# Nanobody designs against an antibiotic biosynthesis monooxygenase

The target was an antibiotic biosynthesis monooxygenase from Planctomycetaceae, or possibly one domain of it.

Target sequence: MIYVNVLLTVREAADVPEIRQLLQKQGELSRAEPGCLRFEVYQSKNDSKVFILNEHWESQTALDAHRLAEAYTTIYVPRVLPRVDRVPHPSGLVQ

Starting nanobody, numbered sequentially along the chain: QVQLVESGGGLVQAGGSLRLSCAASGSISSFPIIGWYRQAPGKQREVVATSVNERRTYYADSVKGRFTISRDNDKNTVDLQMNNLKPEDTADYYCRAFEFTGGYDIVGYWGQGTQVTVSS

The predicted pose of the binder on its target:
Amino acid sequence: MIYVNVLLTVREAADVPEIRQLLQKQGELSRAEPGCLRFEVYQSKNDSKVFILNEHWESQTALDAHRLAEAYTTIYVPRVLPRVDRVPHPSGLVQ
Amino acid sequence: QVQLVESGGGLVQAGGSLRLSCAASGSISSFPIIGWYRQAPGKQREVVATSVNERRTYYADSVKGRFTISRDNDKNTVDLQMNNLKPEDTADYYCRAFEFTGGYDIVGYWGQGTQVTVSS
Repeated sequence: MIYVNVLLTVREAADVPEIRQLLQKQGELSRAEPGCLRFEVYQSKNDSKVFILNEHWESQTALDAHRLAEAYTTIYVPRVLPRVDRVPHPSGLVQ
Repeated sequence: QVQLVESGGGLVQAGGSLRLSCAASGSISSFPIIGWYRQAPGKQREVVATSVNERRTYYADSVKGRFTISRDNDKNTVDLQMNNLKPEDTADYYCRAFEFTGGYDIVGYWGQGTQVTVSS
């Protein structure tokens, strides 16, 4: 089980509406990928520029495949990443 | 250190064609994701085309059907064939290559850029 929490901060407020739509589509596509157990996109209520990606992957193999899949390679890398500051937090579950 | 060098830019009339090339200091097969970006005067840099492991390509709507991205393993380049050029295609064009670092990070490298001017 692989858990990744990614913080994305949009640099320009004017980009927030488009980034939100792009991340929505990314979530839709990612949830259909083999080995994706969760892909949820949250927008902070305190700062509309801040998004959180909550990701659960069955294995490292599934996450590696995700990084070559449609959502990552046609939306995330070319259209989202250039307009955000990204901080990934690979995580352990605290129960 | 990864170095990317673009070439093939220049002045062309509207309706014309240009072929841009991005040469890498290492093997282009080391980069699962390579793309072309452009920045017009006074505008933000935008993606034009993306190549993923020679299997998938992405194009901005503004260039679909006119531009083609391809990898040339023999020449160790990623090329952008630009046909039916329009004045609004005038920009500096940049190659960007990405490698995966570890299981969670991605690192991108920019080229120096090559200028394309399309006259009416």

All structures and binding outcomes here were computed predictions, and none was measured in an experiment.

## Design 1: leucine in place of Tyr58

Leucine in place of the nanobody's Tyr58 was predicted to be tolerated, leaving the starting design as the current lead. In CDR2, tyrosine had rested against target Thr74. Leucine touched both Thr73 and Thr74, and binder Arg56 gained a hydrogen bond to target Thr73. The aromatic ring therefore seemed dispensable.

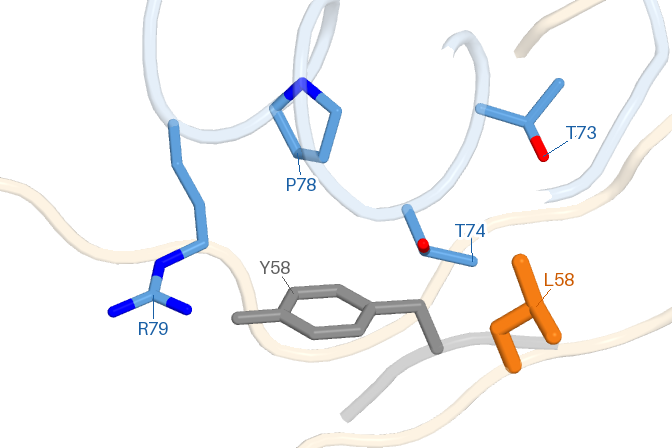
Leucine (orange) in place of Tyr58 (gray), with target Thr73, Thr74, Pro78 and Arg79 in blue. Dashes in these pictures mark polar contacts in a single prediction; the discussion ignores those that don't recur across predictions.

## Design 2: proline in place of Gly103

Proline in place of Gly103, in CDR3, was predicted to stabilize the complex greatly, and this design became the current lead. The residue's backbone hydrogen bond switched from target Gln60 to target Arg67. Proline restricts a backbone that glycine leaves flexible, so it may have held the loop in a shape suited to Arg67.

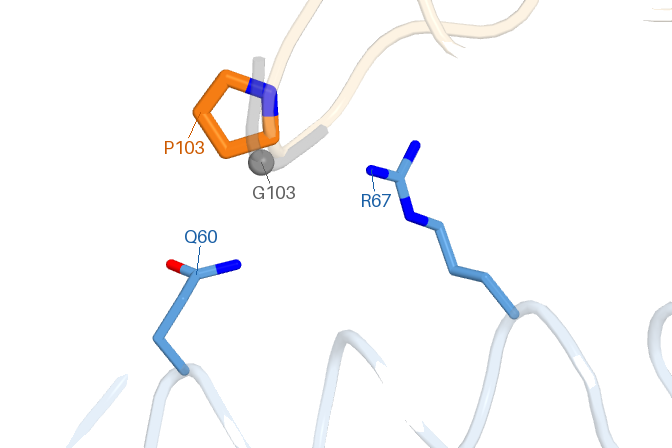
Proline in place of Gly103, with target Gln60 and Arg67.

## Design 3: tyrosine in place of Ile33

In CDR1, tyrosine in place of Ile33 was computed to be unfavorable relative to the current lead. It kept isoleucine's contacts with target Tyr72, Thr73 and Val77 and added a hydrogen bond to the backbone of target Arg67. Elsewhere, contacts formed with target Leu81 and Pro82, but binder Ile106 lost target Tyr72. Accommodating the larger ring may have cost more than the new contacts returned.

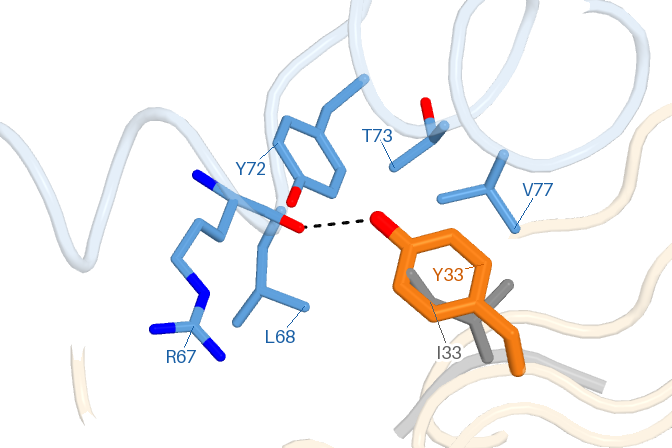
Tyrosine in place of Ile33, with target Arg67, Leu68, Tyr72, Thr73 and Val77.

## Design 4: serine in place of Ile33

Serine in place of Ile33 was predicted to be highly damaging. It only grazed target Val77 and no longer reached Tyr72 or Thr73, while binder Phe100 lost target Leu68. A small polar side chain probably left this largely nonpolar patch poorly covered, and new contacts with target Leu81 and Pro82 did not compensate.

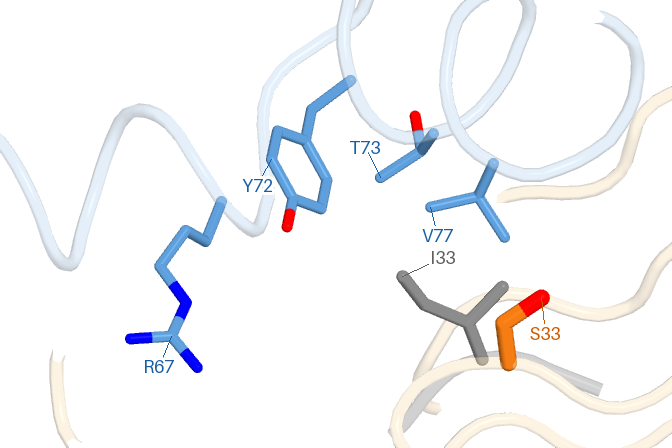
Serine in place of Ile33, with target Arg67, Tyr72, Thr73 and Val77.

## Design 5: alanine in place of Gly102

Alanine in place of Gly102, in CDR3, was predicted to destabilize the complex severely. The backbone hydrogen bond to target Arg67 remained, so the contacts did not explain the result. The turn beside binder Pro103 may require backbone angles that only glycine adopts easily.

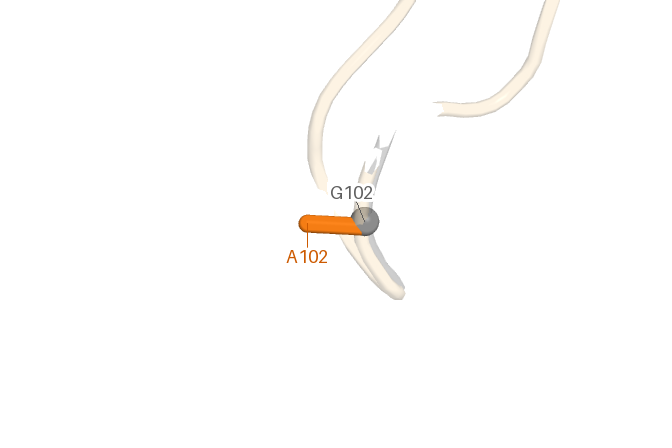
Alanine in place of the nanobody's Gly102.

## Design 6: tyrosine in place of Val52

With tyrosine in place of Val52, in CDR2, the design was computed to be very unfavorable. Valine had touched only target Thr73, whereas tyrosine also reached Leu68 and hydrogen-bonded to the Arg67 backbone. Other contacts appeared, but binder Ile33, Tyr37 and Phe100 lost their packing against target Tyr72, Pro78 and Leu68, respectively. The bulky ring seemed to gain its contacts at the expense of the surrounding fit.

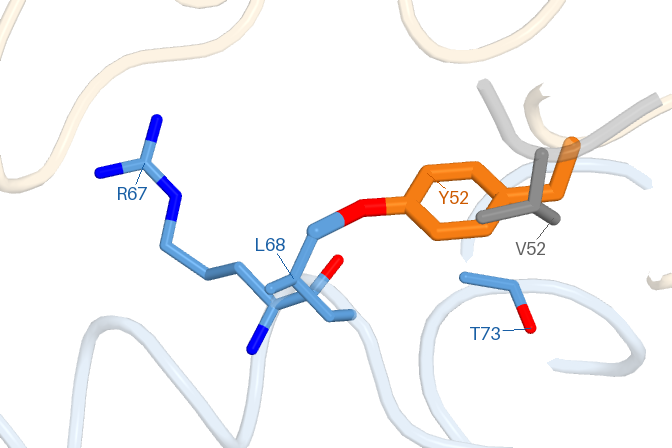
Tyrosine in place of Val52, with target Arg67, Leu68 and Thr73.

## Design 7: proline in place of Ile33

Proline in place of Ile33 was predicted to be severely damaging. Of isoleucine's target partners, it kept only Val77. Despite some gains elsewhere, binder Gly102 and Asp105 lost their backbone hydrogen bonds to target Arg67, and binder Phe100 lost target Leu68. Proline's shorter reach and constrained backbone may have disturbed both this patch and the seating of CDR3.

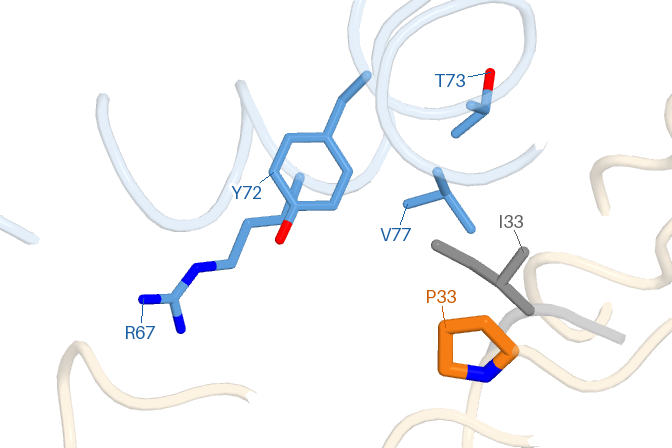
Proline in place of Ile33, with target Arg67, Tyr72, Thr73 and Val77.

## Design 8: valine in place of Arg96, leucine in place of Pro103

Together, valine in place of Arg96 and leucine in place of Pro103 were predicted to destabilize the complex greatly. Within CDR3, valine lost arginine's faint contact with target Pro82. Leucine kept the backbone hydrogen bond to target Arg67 and leaned against Gln60. Losing proline's rigidity was a plausible cause, but neither mutation was tried alone.

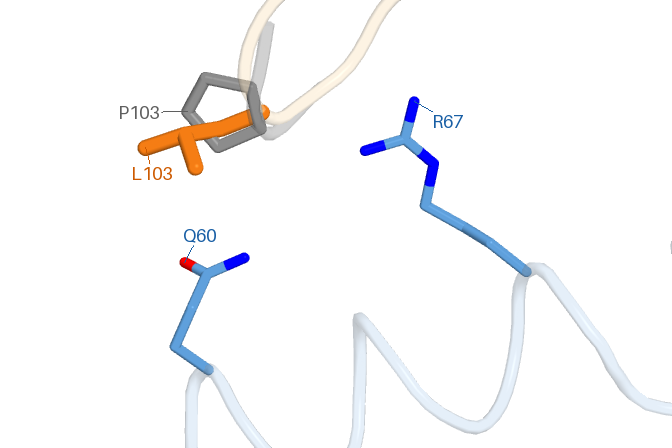
Leucine in place of Pro103, with target Gln60 and Arg67.

## Design 9: alanine in place of Ile33, valine in place of Tyr104

Pairing alanine in place of Ile33 with valine in place of Tyr104 was computed to be highly unfavorable. Alanine, like serine, retained just a glancing contact with target Val77. In CDR3, valine kept target Val4, Pro90 and the backbone hydrogen bond to Arg86, but exchanged Leu63 for Pro88. Both mutations removed nonpolar surface, and either could have driven the result.

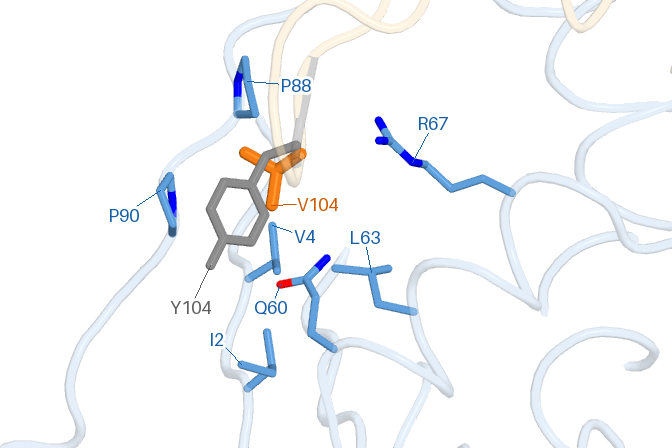
Valine in place of Tyr104, with target residues including Val4, Leu63, Pro88 and Pro90.

## Design 10: isoleucine in place of Val52, aspartate in place of Tyr58

Isoleucine in place of Val52 and aspartate in place of Tyr58 were jointly predicted to be advantageous, and they joined Pro103 in the current lead. The two CDR2 positions still touched target Thr73 and Thr74, respectively. Binder Arg56 gained a hydrogen bond to target Thr73, and binder Ile106 reached target Val77. The pair may have settled CDR2 more snugly against the helix, though the credit could not be divided.

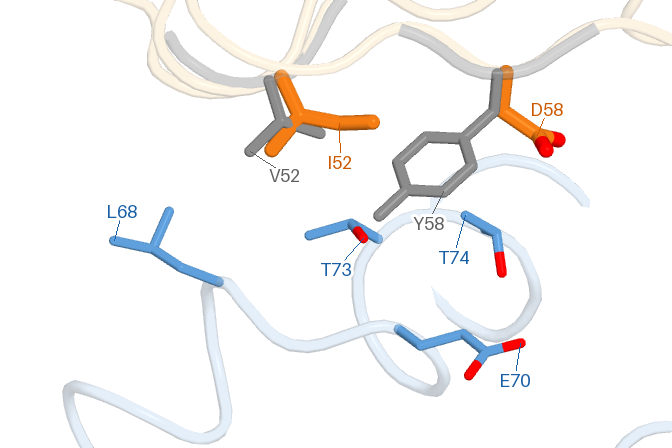
Isoleucine in place of Val52 and aspartate in place of Tyr58, with target Leu68, Glu70, Thr73 and Thr74.

## Design 11: leucine in place of Phe100, threonine in place of Tyr104

Leucine in place of Phe100, combined with threonine in place of Tyr104, was predicted to be damaging. Leucine kept target Arg67 but lost Leu68. Threonine kept target Val4, Pro90 and the backbone hydrogen bond to Arg86 but lost Leu63. Binder Tyr37 also lost its hydrogen bond to the backbone of target Pro78. One or both CDR3 rings probably supplied reach that the smaller residues lacked.

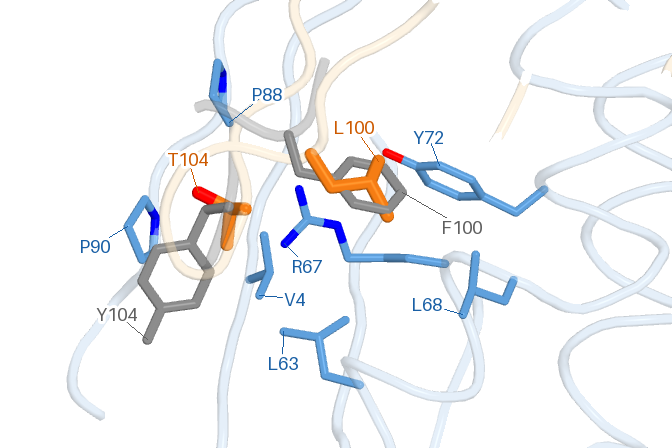
Leucine in place of Phe100 and threonine in place of Tyr104, with target residues including Val4, Leu63, Arg67, Leu68 and Pro90.

## Design 12: lysine in place of Arg96

Lysine in place of Arg96 was computed to be favorable and was carried into the current lead. Like arginine, it is positively charged, and it only brushed target Pro82. The new contact came from binder Tyr37, in the framework, which now met that proline. The slimmer lysine may have made room, although the same contact had also appeared in unfavorable designs.

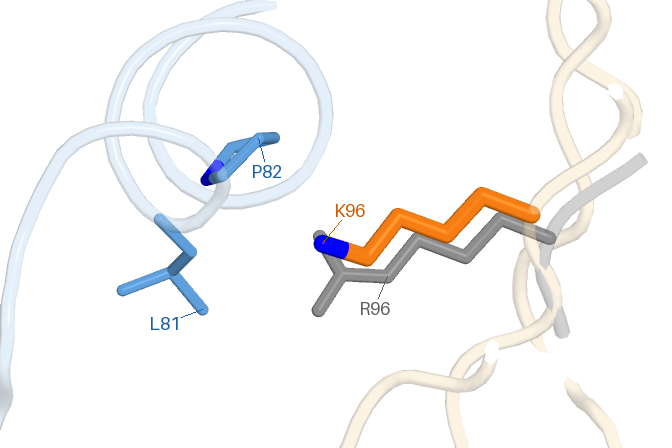
Lysine in place of Arg96, with target Leu81 and Pro82.

## Design 13: alanine in place of Phe100

Alanine in place of Phe100 was predicted to destabilize the complex sharply. In the current lead, the ring lay against target Arg67, Leu68 and Tyr72, whereas alanine scarcely reached Arg67. Losing that broad packing surface was the likely cause.

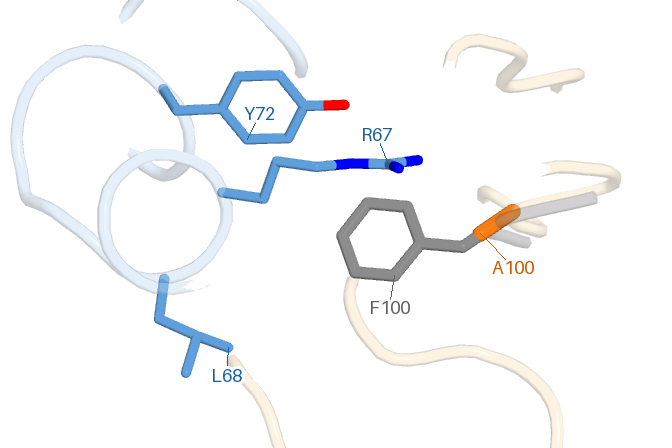
Alanine in place of Phe100, with target Arg67, Leu68 and Tyr72.

## Design 14: arginine in place of Gly102

Putting arginine in place of Gly102 was computed to be unfavorable. The backbone still hydrogen-bonded to target Arg67, and the long side chain added no contact. This fitted a preference for glycine in the turn, though the contacts did not show why arginine cost less than alanine had in an earlier lead.

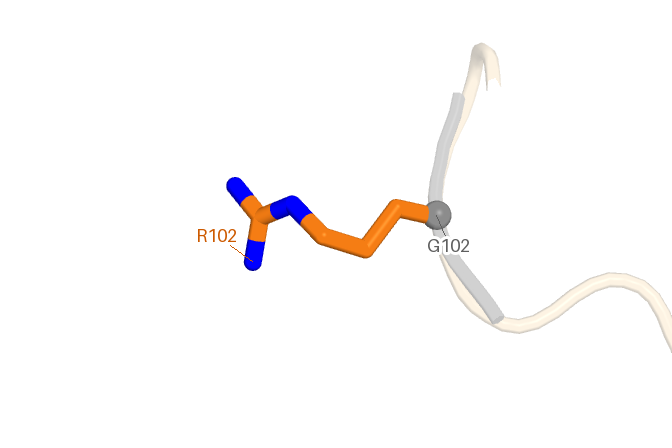
Arginine in place of the nanobody's Gly102.

## Design 15: methionine in place of Asp58

Methionine in place of Asp58 was predicted to be damaging. Both residues touched target Thr74, but binder Val47, in the framework, lost target Pro78. A short, charged side chain may have suited this spot better than a long, flexible one, although the direct contacts did not distinguish them.

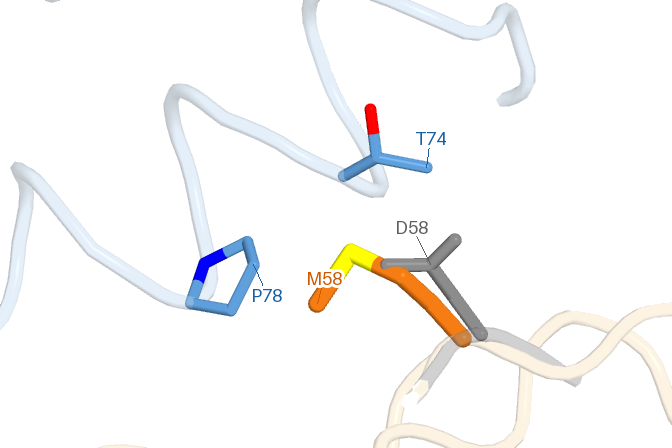
Methionine in place of Asp58, with target Thr74 and Pro78.

## Design 16: isoleucine in place of Phe100

Isoleucine in place of Phe100 was predicted to destabilize the complex. It stayed against target Arg67 but lost Leu68 and Tyr72, and binder Val47 parted from target Pro78. The penalty was milder than alanine's, suggesting that an aliphatic side chain could replace only part of the ring's packing.

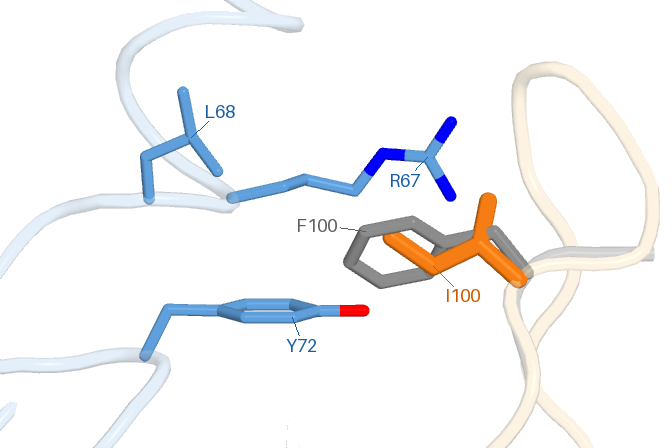
Isoleucine in place of Phe100, with target Arg67, Leu68 and Tyr72.

## Design 17: glycine in place of Ile52

Glycine in place of Ile52 was computed to be strongly unfavorable. Without a side chain, the position lost target Thr73 and made no lasting contact. Binder Thr50 replaced Val47 against target Pro78, and binder Ile106 lost target Leu81. The mutation probably left a gap beside the helix and may have loosened CDR2.

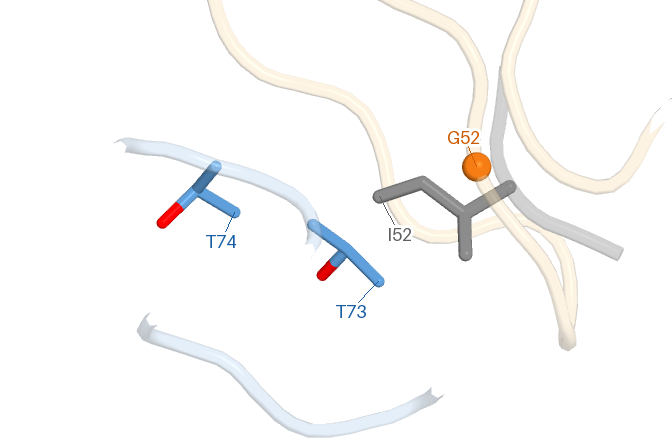
Glycine in place of Ile52, with target Thr73 and Thr74.

## The nanobody with Ile52, Asp58, Lys96 and Pro103

Design 12 was the best overall. Its mutations together were predicted to be highly advantageous relative to the start, and its interface was modelled with confidence.

Final sequence: QVQLVESGGGLVQAGGSLRLSCAASGSISSFPIIGWYRQAPGKQREVVATSINERRTDYADSVKGRFTISRDNDKNTVDLQMNNLKPEDTADYYCKAFEFTGPYDIVGYWGQGTQVTVSS

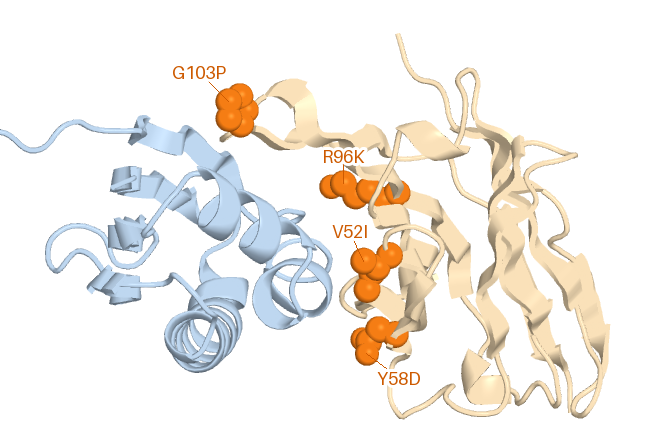
The final complex, with the target pale blue, the nanobody pale orange and the side chains that differ from the start as orange spheres.

## What the predictions favored against this target

The predictions favored a CDR3 that presented its backbone to target Arg67 through glycine at 102 and proline at 103. Aromatic residues flanked this turn. Binder Phe100 covered target Arg67, Leu68 and Tyr72, while binder Tyr104 covered target Val4, Leu63 and Pro90. The case for Tyr104 was less certain, because it was only changed alongside other mutations.

Around target Thr73 and Val77, medium-sized, branched nonpolar side chains fared best, with isoleucine at binder positions 33 and 52. Aspartate was preferred to methionine at binder position 58, and lysine to arginine at 96.

The changes to avoid in the binder, according to the predictions, were tiny side chains or tyrosine at 33 and 52, proline at 33, replacement of Gly102 and loss of the ring at 100. Extra contacts brought no predicted benefit in the designs where they displaced existing packing.